# Mutating a minibinder against a DUF4160 protein

The target is a DUF4160 domain-containing protein from Sulfobacillus thermosulfidooxidans.

Target sequence: MPKIAEWGRIRIYMYYPPKEHPPCHIHIKGIGCEVSVDFLGNILKGISICFSTSEWKNVMNWINNHQKELQENCTRAQNHRNLNSIPYP

Starting binder: SMAALKKAFTALIKAGDVEGIAKILIYEEGVSEEELDALYDKVFKEVNGKNPSFAEQDELDKAYEEVWKQQ

Backbone model:
């Protein structure tokens, strides 16, 4: 899967879209946990409860800190180009 | 079909064939990559009784990148 970030028990993926170009979003994976969110931090699928409160706060802060990199990766995914890794924090 | 994909993932997971799994994720055109990944996770849990570990996911992610480069 296209992994764009990782730290601790967190792995973040951005999928290459189908032909219909769904809205930009990412998947946040942990052990037995998966939540998809848009770039505003709205949950699209899953339940954040399976992450600790501090883990979830760190993910939300990371999304806010990397808006430009996330938008660029979404554009790259839509054009079937390699995605850039985004650093933590 | 979803039934055919489930059968393929079952066989590949049992064989430990991460390259074969990555090829389905990249080349299957009838199902979105997001749906294929969800099916893989479900079938992995059905076969092994647990979710993929970080090491198992990292191995698949590496195979995915290698197959992706071949396009």
């Amino acid at each position: 899967m296209p992994k764009i970030a990782e730290w601790g028990r967190i792995r973040i993926y951005m999928y290459y879209p189908p032909k219909e170009h769904p809205p930009c979003h990412i998947h946040i994976k942990g052990i037995g946990c998966e939540v998809s969110v848009d770039f505003l931090g709205n949950i699209l699928k899953g339940i954040s409860i399976c992450f600790s409160t501090s883990e979830w706060k760190n993910v939300m802060n990371w999304i806010n800190n990397h808006q430009k990199e996330l938008q660029e990766n979404c554009t790259r995914a839509q054009n079937h180009r390699n995605l850039n890794s985004i650093p933590y924090p | 079909s979803m039934a055919a994909l489930k059968k393929a993932f079952t066989a590949l997971i049992k064989a430990g064939d991460v390259e074969g799994i990555a090829k389905i994720l990249i080349y299957e055109e009838g199902v979105s990559e997001e749906e294929l990944d969800a099916l893989y996770d479900k079938v992995f849990k059905e076969v092994n009784g647990k979710n993929p570990s970080f090491a198992e996911q990292d191995e698949l992610d590496k195979a995915y990148e290698e197959v992706w480069k071949q396009q």

None of these binders has been made or assayed, so every structure and binding effect below is a prediction.

## 1. E34N

Binder Glu34, in helix 3, lies against target Tyr15 and His27 and hydrogen-bonds to His25 and His27. With asparagine here, predicted binding is reduced, and the starting binder remains the working design. The mutant cannot be placed reliably on the target. Its shorter side chain may fall short of the histidines.

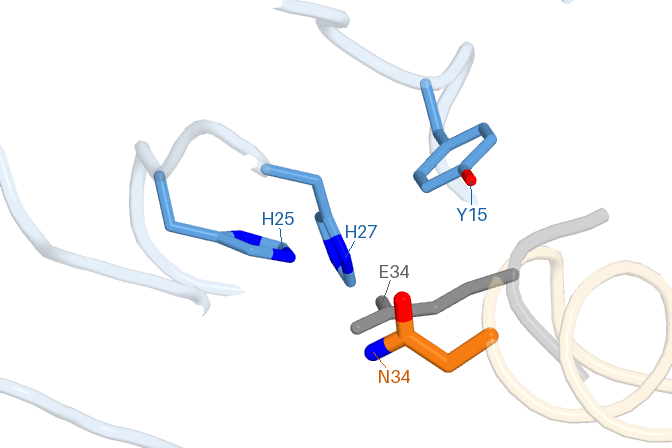
E34N overlaid on the earlier pose near target Tyr15, His25 and His27, with the old side chain gray, the new one orange and target residues blue. In every panel, a dashed line is a polar contact in that particular model; a bond that most other predictions lack is treated as absent in the text.

## 2. E34M

Methionine replaces the same glutamate, removing the carboxylate that bonds to the two histidines. Predicted binding is essentially unchanged, and Glu34 stays. Met34 touches target His27, Glu34 and Lys45. Binder Glu33 and Asp37 lose their hydrogen bonds to target Tyr16 and Tyr15, while the backbone of binder Leu25 and Glu28 gains bonds to target Lys19. A long, flexible side chain apparently allows an equivalent arrangement.

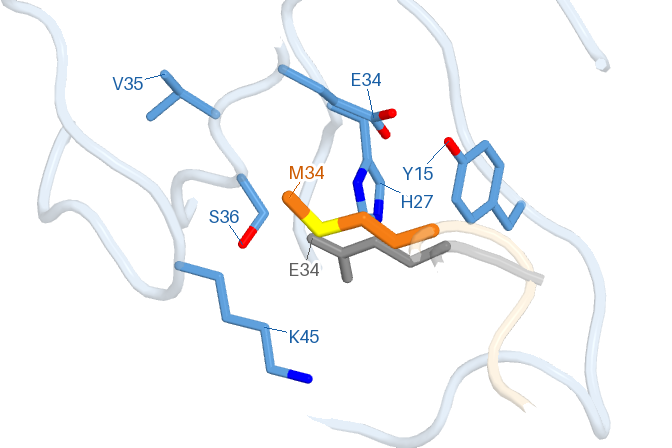
E34M, with the old binder overlaid on the new pose, near target Tyr15, His27, Glu34 and Lys45.

## 3. E34Y, D37K, D41Y

Three helix 3 acids change together. Binder Glu34 meets the target histidines, Asp37 touches target Met1 and hydrogen-bonds to Tyr15, and both Asp37 and Asp41 form salt bridges with target Lys29. The mutant comes out far behind in the prediction, with no dependable binding mode. Facing Lys29 with another lysine could be costly, but the three effects cannot be separated.

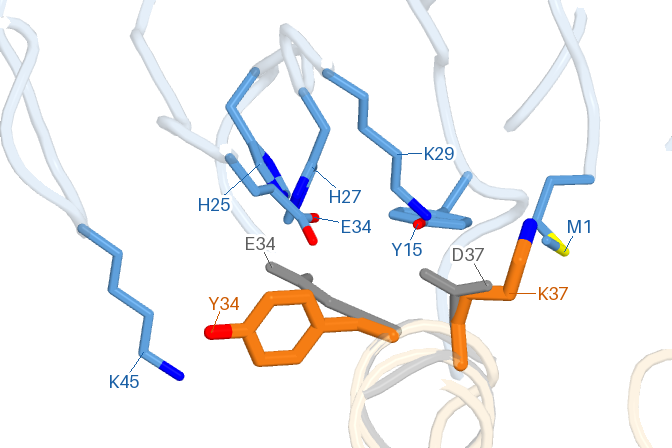
E34Y and D37K overlaid on the earlier pose near target Tyr15, His25, His27 and Lys29.

## 4. F54L

Binder Phe54, in helix 4, rests against target Arg9, Arg11, Gly30 and Ile31. Leucine is predicted to boost binding, and this mutant becomes the working design. Leu54 retains only Arg9 and Ile31, and binder Leu60 loses touch with target Met1. A smaller hydrophobic group may fit more easily, though the contacts alone do not explain the gain.

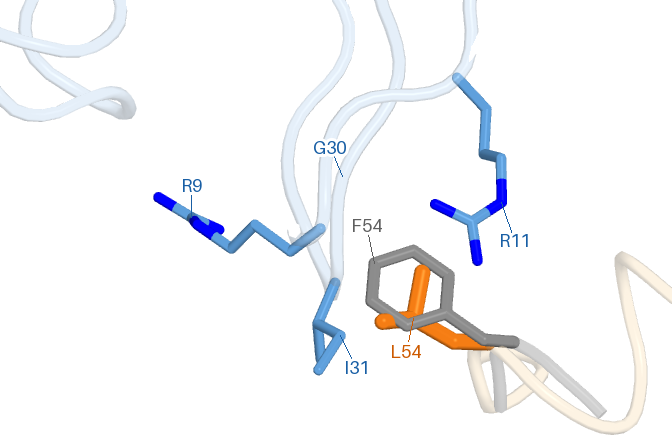
F54L beside target Arg9, Arg11, Gly30 and Ile31.

## 5. E34L

In the working design, binder Glu34 touches target Tyr15 and hydrogen-bonds to His27. The predicted effect of leucine is negative, so it is dropped. Leu34 contacts both rings without the hydrogen bond, and binder Glu33 loses its bond to target Tyr16. Since methionine was tolerated, the problem may be leucine's shorter, branched shape more than its lack of polarity.

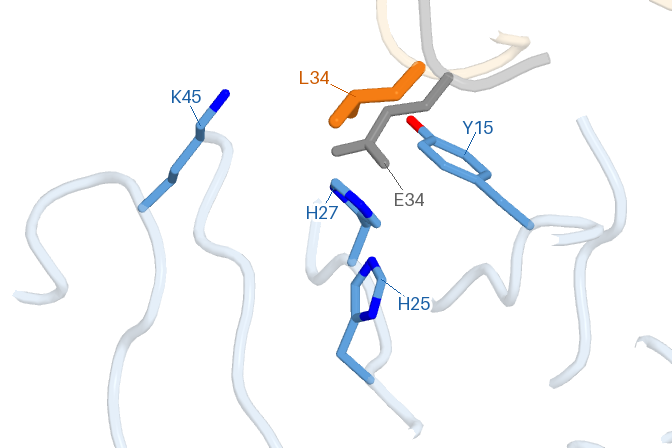
E34L near target Tyr15, His25, His27 and Lys45.

## 6. L54V, D58N, D61Y

These mutations lie along helix 4. Binder Leu54 touches target Arg9 and Ile31, and Asp58 forms salt bridges with target Lys3 and Arg11. Binder Asp61 also pairs with Lys3 and hydrogen-bonds to target Tyr13 and the Met1 backbone. Predicted binding is sharply reduced, and the mutant is discarded. Its position on the target is uncertain. Removing two acids from a basic patch is a plausible cause, although valine may contribute.

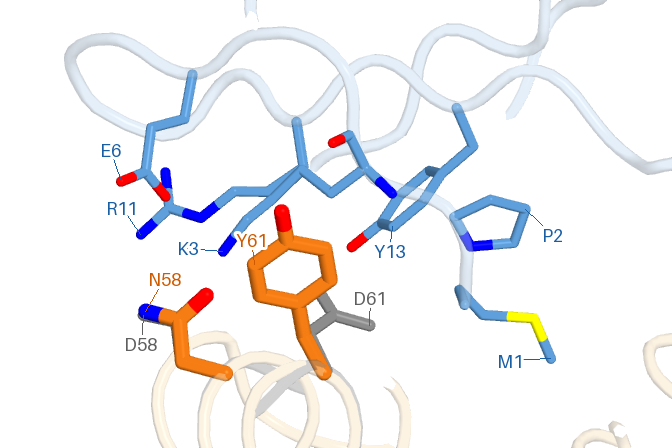
D58N and D61Y overlaid on the earlier pose near target Met1, Lys3, Arg11 and Tyr13.

## 7. E33R

Binder Glu33, in helix 3, touches target Pro2 and Tyr15 and accepts a hydrogen bond from the Tyr16 backbone. Arginine is predicted to diminish binding greatly and is not kept. The binder shifts, leaving Arg33 against target Met1 and Tyr15 and binder Glu34 near the like-charged target Glu20. Arginine's side chain cannot accept the backbone bond, which probably helped position the helix.

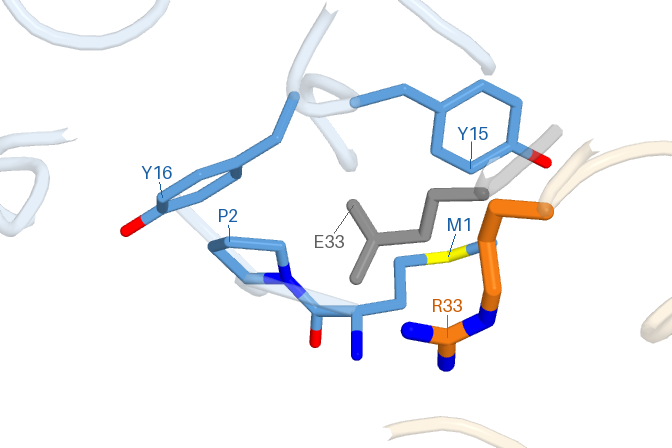
E33R beside target Met1, Pro2, Tyr15 and Tyr16.

## 8. E34K

Lysine reverses the charge of binder Glu34, which sits against target Tyr15 and His27. The predicted effect is strongly negative, and glutamate remains. Lys34 still touches His27 but lies close to target Lys45, and binder Glu33 loses its bond to target Tyr16. Lysine is long and flexible like methionine, so charge repulsion is the likely difference.

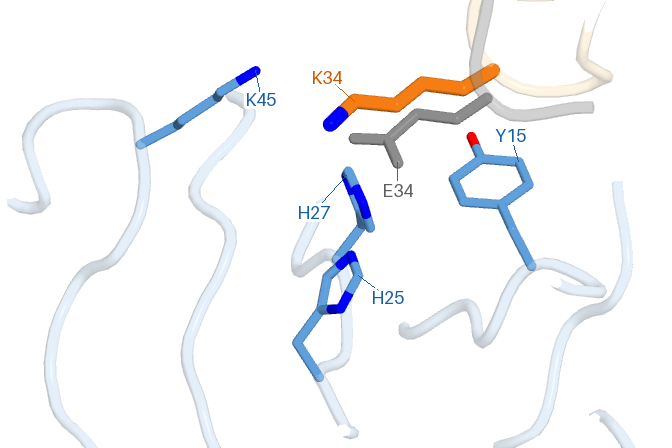
E34K near target Tyr15, His25, His27 and Lys45.

## 9. P52M

Binder Pro52, in the loop before helix 4, has no persistent contact with the target. With methionine, predicted binding is improved, and the mutation joins the working design. Met52 only grazes target Ile31, which hardly accounts for the gain. Replacing the rigid proline might let the loop settle differently.

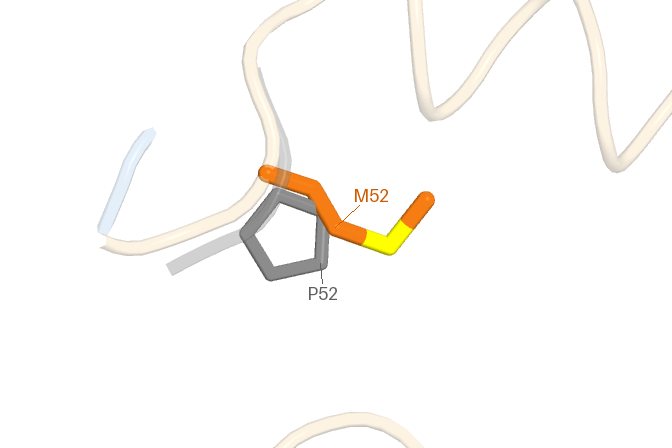
P52M, with no target residue close enough to be drawn.

## 10. E34S, D61F, Q71H

Binder Glu34 bonds to target His27, Asp61 bonds to target Met1, Lys3 and Tyr13, and the terminal Gln71 brushes target His80. Changing all three puts the mutant far behind in the prediction, and none is retained. The binder moves: Ser34 touches target Tyr15 and hydrogen-bonds to Glu20, Phe61 lies against target Met1, Pro2 and Lys3, and His71 has no lasting partner. Nonpolar contact seems a poor substitute for Asp61's polar network, though no single mutation can be blamed.

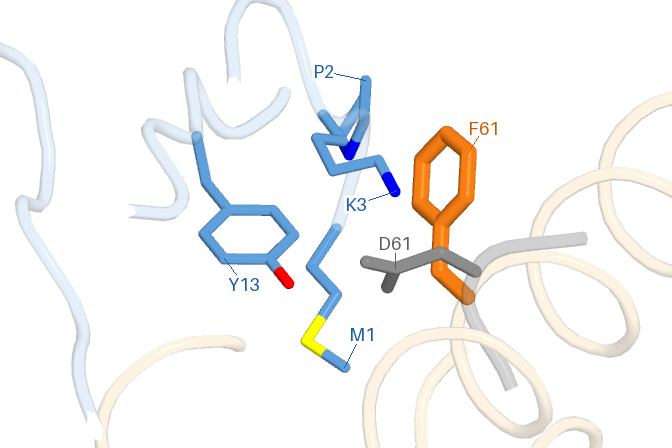
D61F beside target Met1, Pro2, Lys3 and Tyr13.

## 11. M52P, A63V, W68R

Binder Met52, which grazes target Ile31, reverts to proline. In helix 4, the mutated Ala63 has no steady partner, while Trp68 lies against target Tyr16, His80 and Asn82. Together the mutations are predicted to diminish binding substantially and are rejected. Arg68 keeps only Tyr16, Pro52 and Val63 make no lasting contacts, and binder Gln57 leaves target Tyr13. Losing the broad indole ring may add to the cost of undoing P52M.

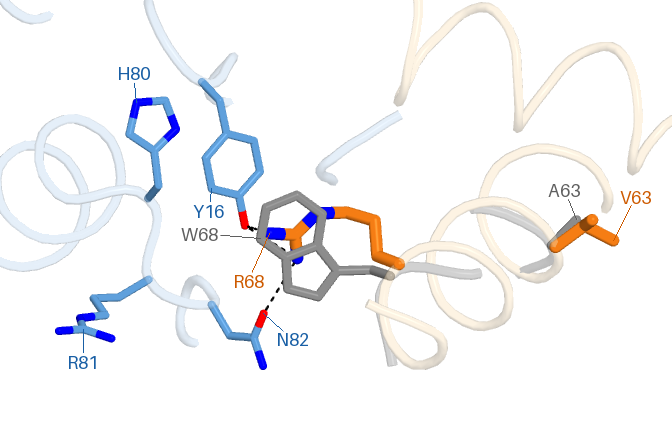
W68R and A63V, shown with target Tyr16, His80, Arg81 and Asn82.

## 12. D41T, N51E, Q57M

Binder Asp41 pairs with target Lys29 but also sits near the acidic target Glu34. Binder Asn51, in the loop, skims target Gly32, and Gln57, in helix 4, touches target Tyr13. This mutant comes out ahead in the prediction, and all three mutations enter the working design.

Thr41 makes no steady contact, giving up both the salt bridge and the repulsion. Glu51 settles against Gly32, and Met57 reaches target Arg11, Tyr13 and Lys29. Methionine suits an aromatic ring flanked by the aliphatic stems of basic residues, but the credit belongs to the set.

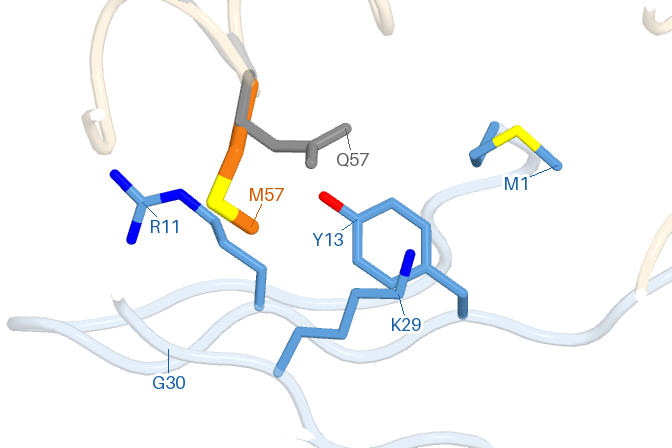
Q57M beside target Arg11, Tyr13 and Lys29.

## 13. E51I

Binder Glu51, lying against target Gly32, becomes isoleucine. Predicted binding is greatly reduced, so Glu51 stays. Ile51 touches target Ile31 instead, and binder Glu33 regains contact with target Tyr15. These changes do not explain so large a loss. A β-branched, hydrophobic residue may suit the loop less well than polar asparagine or glutamate.

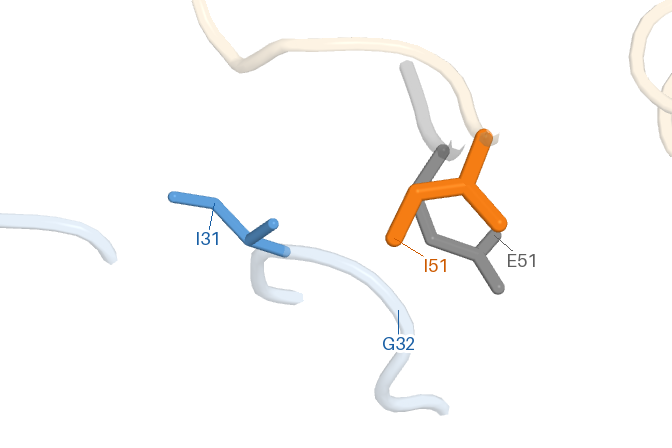
E51I beside target Ile31 and Gly32.

## 14. E33R, E34A, M52V

Binder Glu33 now touches target Met1 and Pro2 while bonding to the Tyr16 backbone. Binder Glu34 rests against target Tyr15 and His27, and Met52 brushes target Ile31. The predicted effect of replacing all three is strongly negative, and the working design stands. No trustworthy arrangement of the complex emerges. E33R was very damaging alone and could be sufficient, leaving the other two effects unknown.

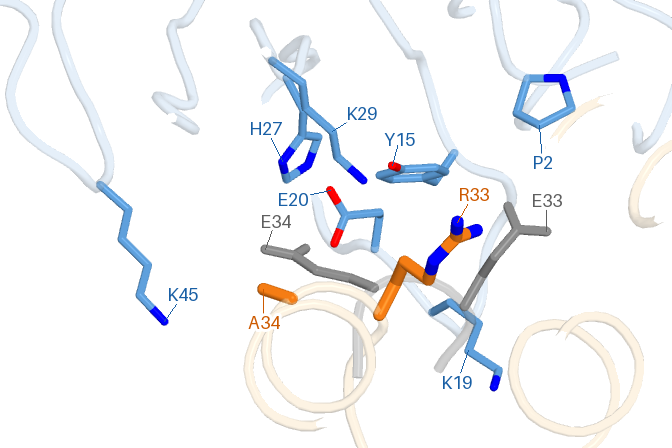
E33R and E34A near target Pro2, Tyr15, His27 and Lys29.

## 15. E33D

Aspartate keeps the charge of binder Glu33 but shortens the side chain that reaches the target Tyr16 backbone. The mutant comes out behind in the prediction and is set aside. Asp33 touches target Met1 and Tyr15 without making the backbone bond, while binder Trp68 gains a hydrogen bond to target Asn82. Taken with E33R, this suggests the position needs both an acceptor and enough reach.

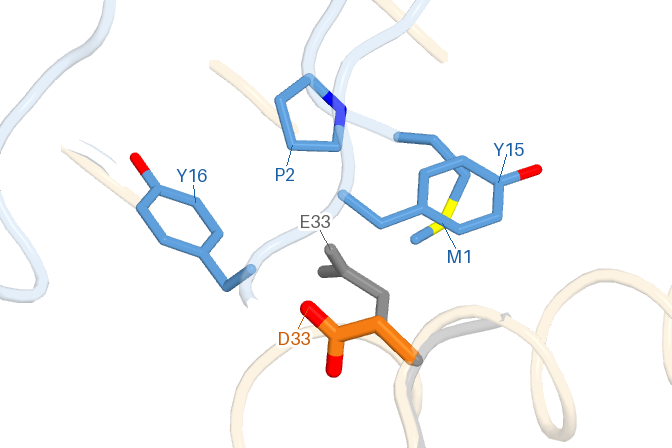
E33D beside target Met1, Pro2, Tyr15 and Tyr16.

## 16. M52F

Phenylalanine replaces binder Met52, which is only just in contact with target Ile31. Predicted binding is reduced, and methionine is retained. Phe52 makes the same marginal contact, so the interface offers no clear explanation. The loop may prefer a flexible side chain to either ring tried here.

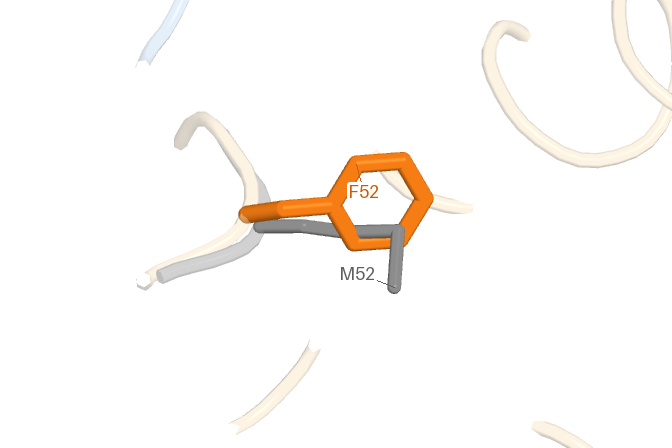
M52F, with no target residue near enough to be shown.

## 17. D58Y

Binder Asp58 bridges target Lys3 and Arg11, with target Glu6 also nearby. Tyrosine is predicted to diminish binding severely and is not adopted. The mutant finds no reliable placement. The two salt bridges probably outweigh any repulsion from Glu6, although tyrosine's bulk could also interfere.

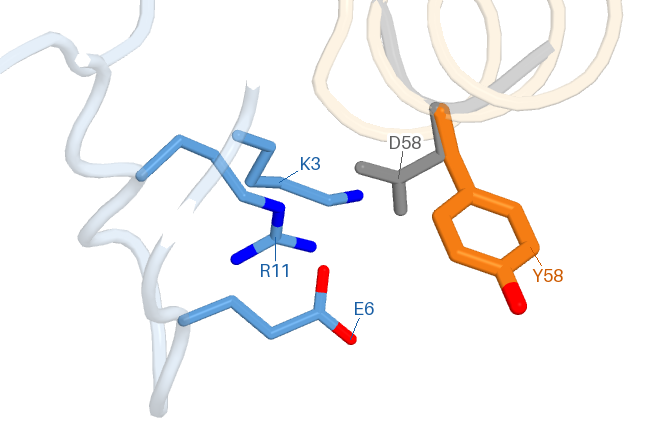
D58Y overlaid on the earlier pose near target Lys3, Glu6 and Arg11.

## 18. L54F

Binder Leu54, against target Arg9 and Ile31, returns to the original phenylalanine. Predicted binding is about the same, and leucine stays. Phe54 recovers the contacts with target Arg11 and Gly30 to no evident benefit. Leucine's earlier advantage may therefore depend on neighboring binder residues, several of which have since changed.

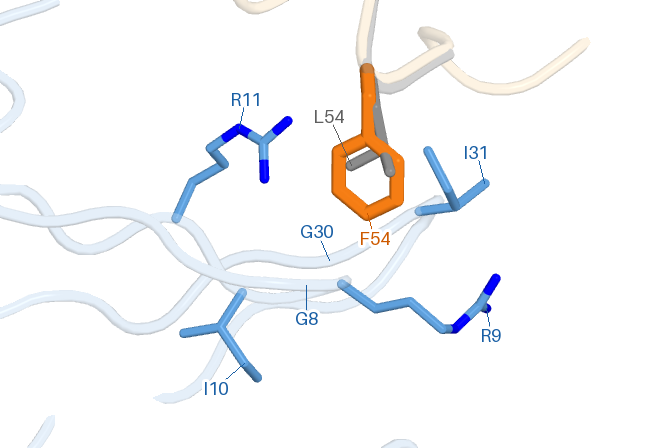
L54F beside target Arg9, Arg11, Gly30 and Ile31.

## 19. L54K, D58P, D61E

Binder Leu54 touches target Arg9 and Ile31, Asp58 pairs with target Lys3 and Arg11, and Asp61 bonds to target Met1, Lys3 and Tyr13. With all three replaced, the mutant falls far behind in the prediction and is discarded. How it would sit is unresolved. Lysine brings positive charge toward target arginines, proline removes salt bridges and may distort helix 4, and glutamate may overshoot aspartate's partners. Any of these could contribute.

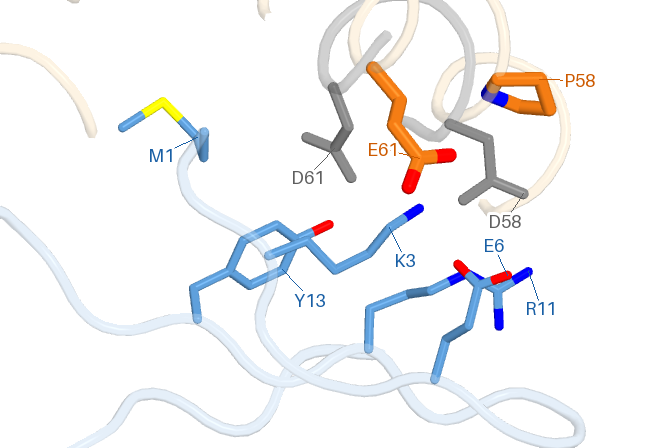
D58P and D61E overlaid on the earlier pose near target Met1, Lys3, Arg11 and Tyr13.

## The final design

The best design is mutant 12, which carries D41T, N51E, P52M, F54L and Q57M. Its predicted binding is greatly improved over the start, and its interface is modelled with confidence.

Final binder: SMAALKKAFTALIKAGDVEGIAKILIYEEGVSEEELDALYTKVFKEVNGKEMSLAEMDELDKAYEEVWKQQ

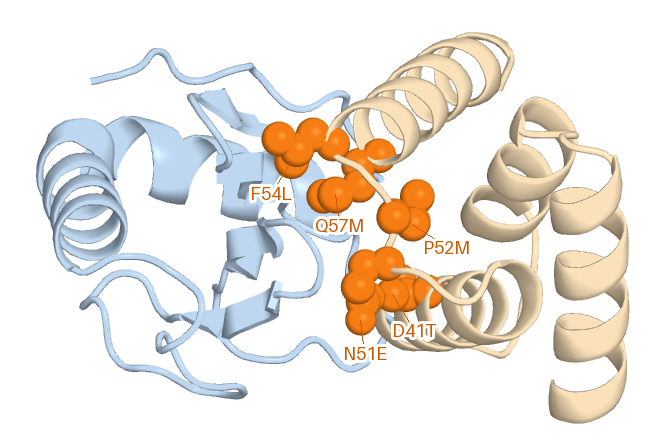
The final complex, with the target pale blue, the binder pale orange and side chains that differ from the start shown as orange spheres.

## What this target wants

The predictions favor well-placed acids on two binder helices. In helix 4, Asp58 pairs with target Lys3 and Arg11, and Asp61 engages target Met1, Lys3 and Tyr13. In helix 3, Glu33 reaches the target Tyr16 backbone, and Asp37 engages target Tyr15 and Lys29. Asp37 and Asp61 were changed only alongside other residues, so their individual importance is less certain. Position 34 does best with a long, unbranched side chain without positive charge, glutamate or methionine, against target His27. The acid at 41 appears dispensable.

Around these acids, the predictions favor hydrophobic contact: leucine or phenylalanine at 54 against target Arg9 and Ile31, and probably Met57 against target Tyr13 and Trp68 against target Tyr16. Binder Leu25 and Tyr64 also cover target Met1 but were never varied. The loop does best with Glu51 and Met52, for reasons the contacts leave unclear.

The changes to avoid, according to the predictions, are positive charge or shorter side chains at 33 and 34, isoleucine at 51, proline or phenylalanine at 52, and loss of the aspartate at 58.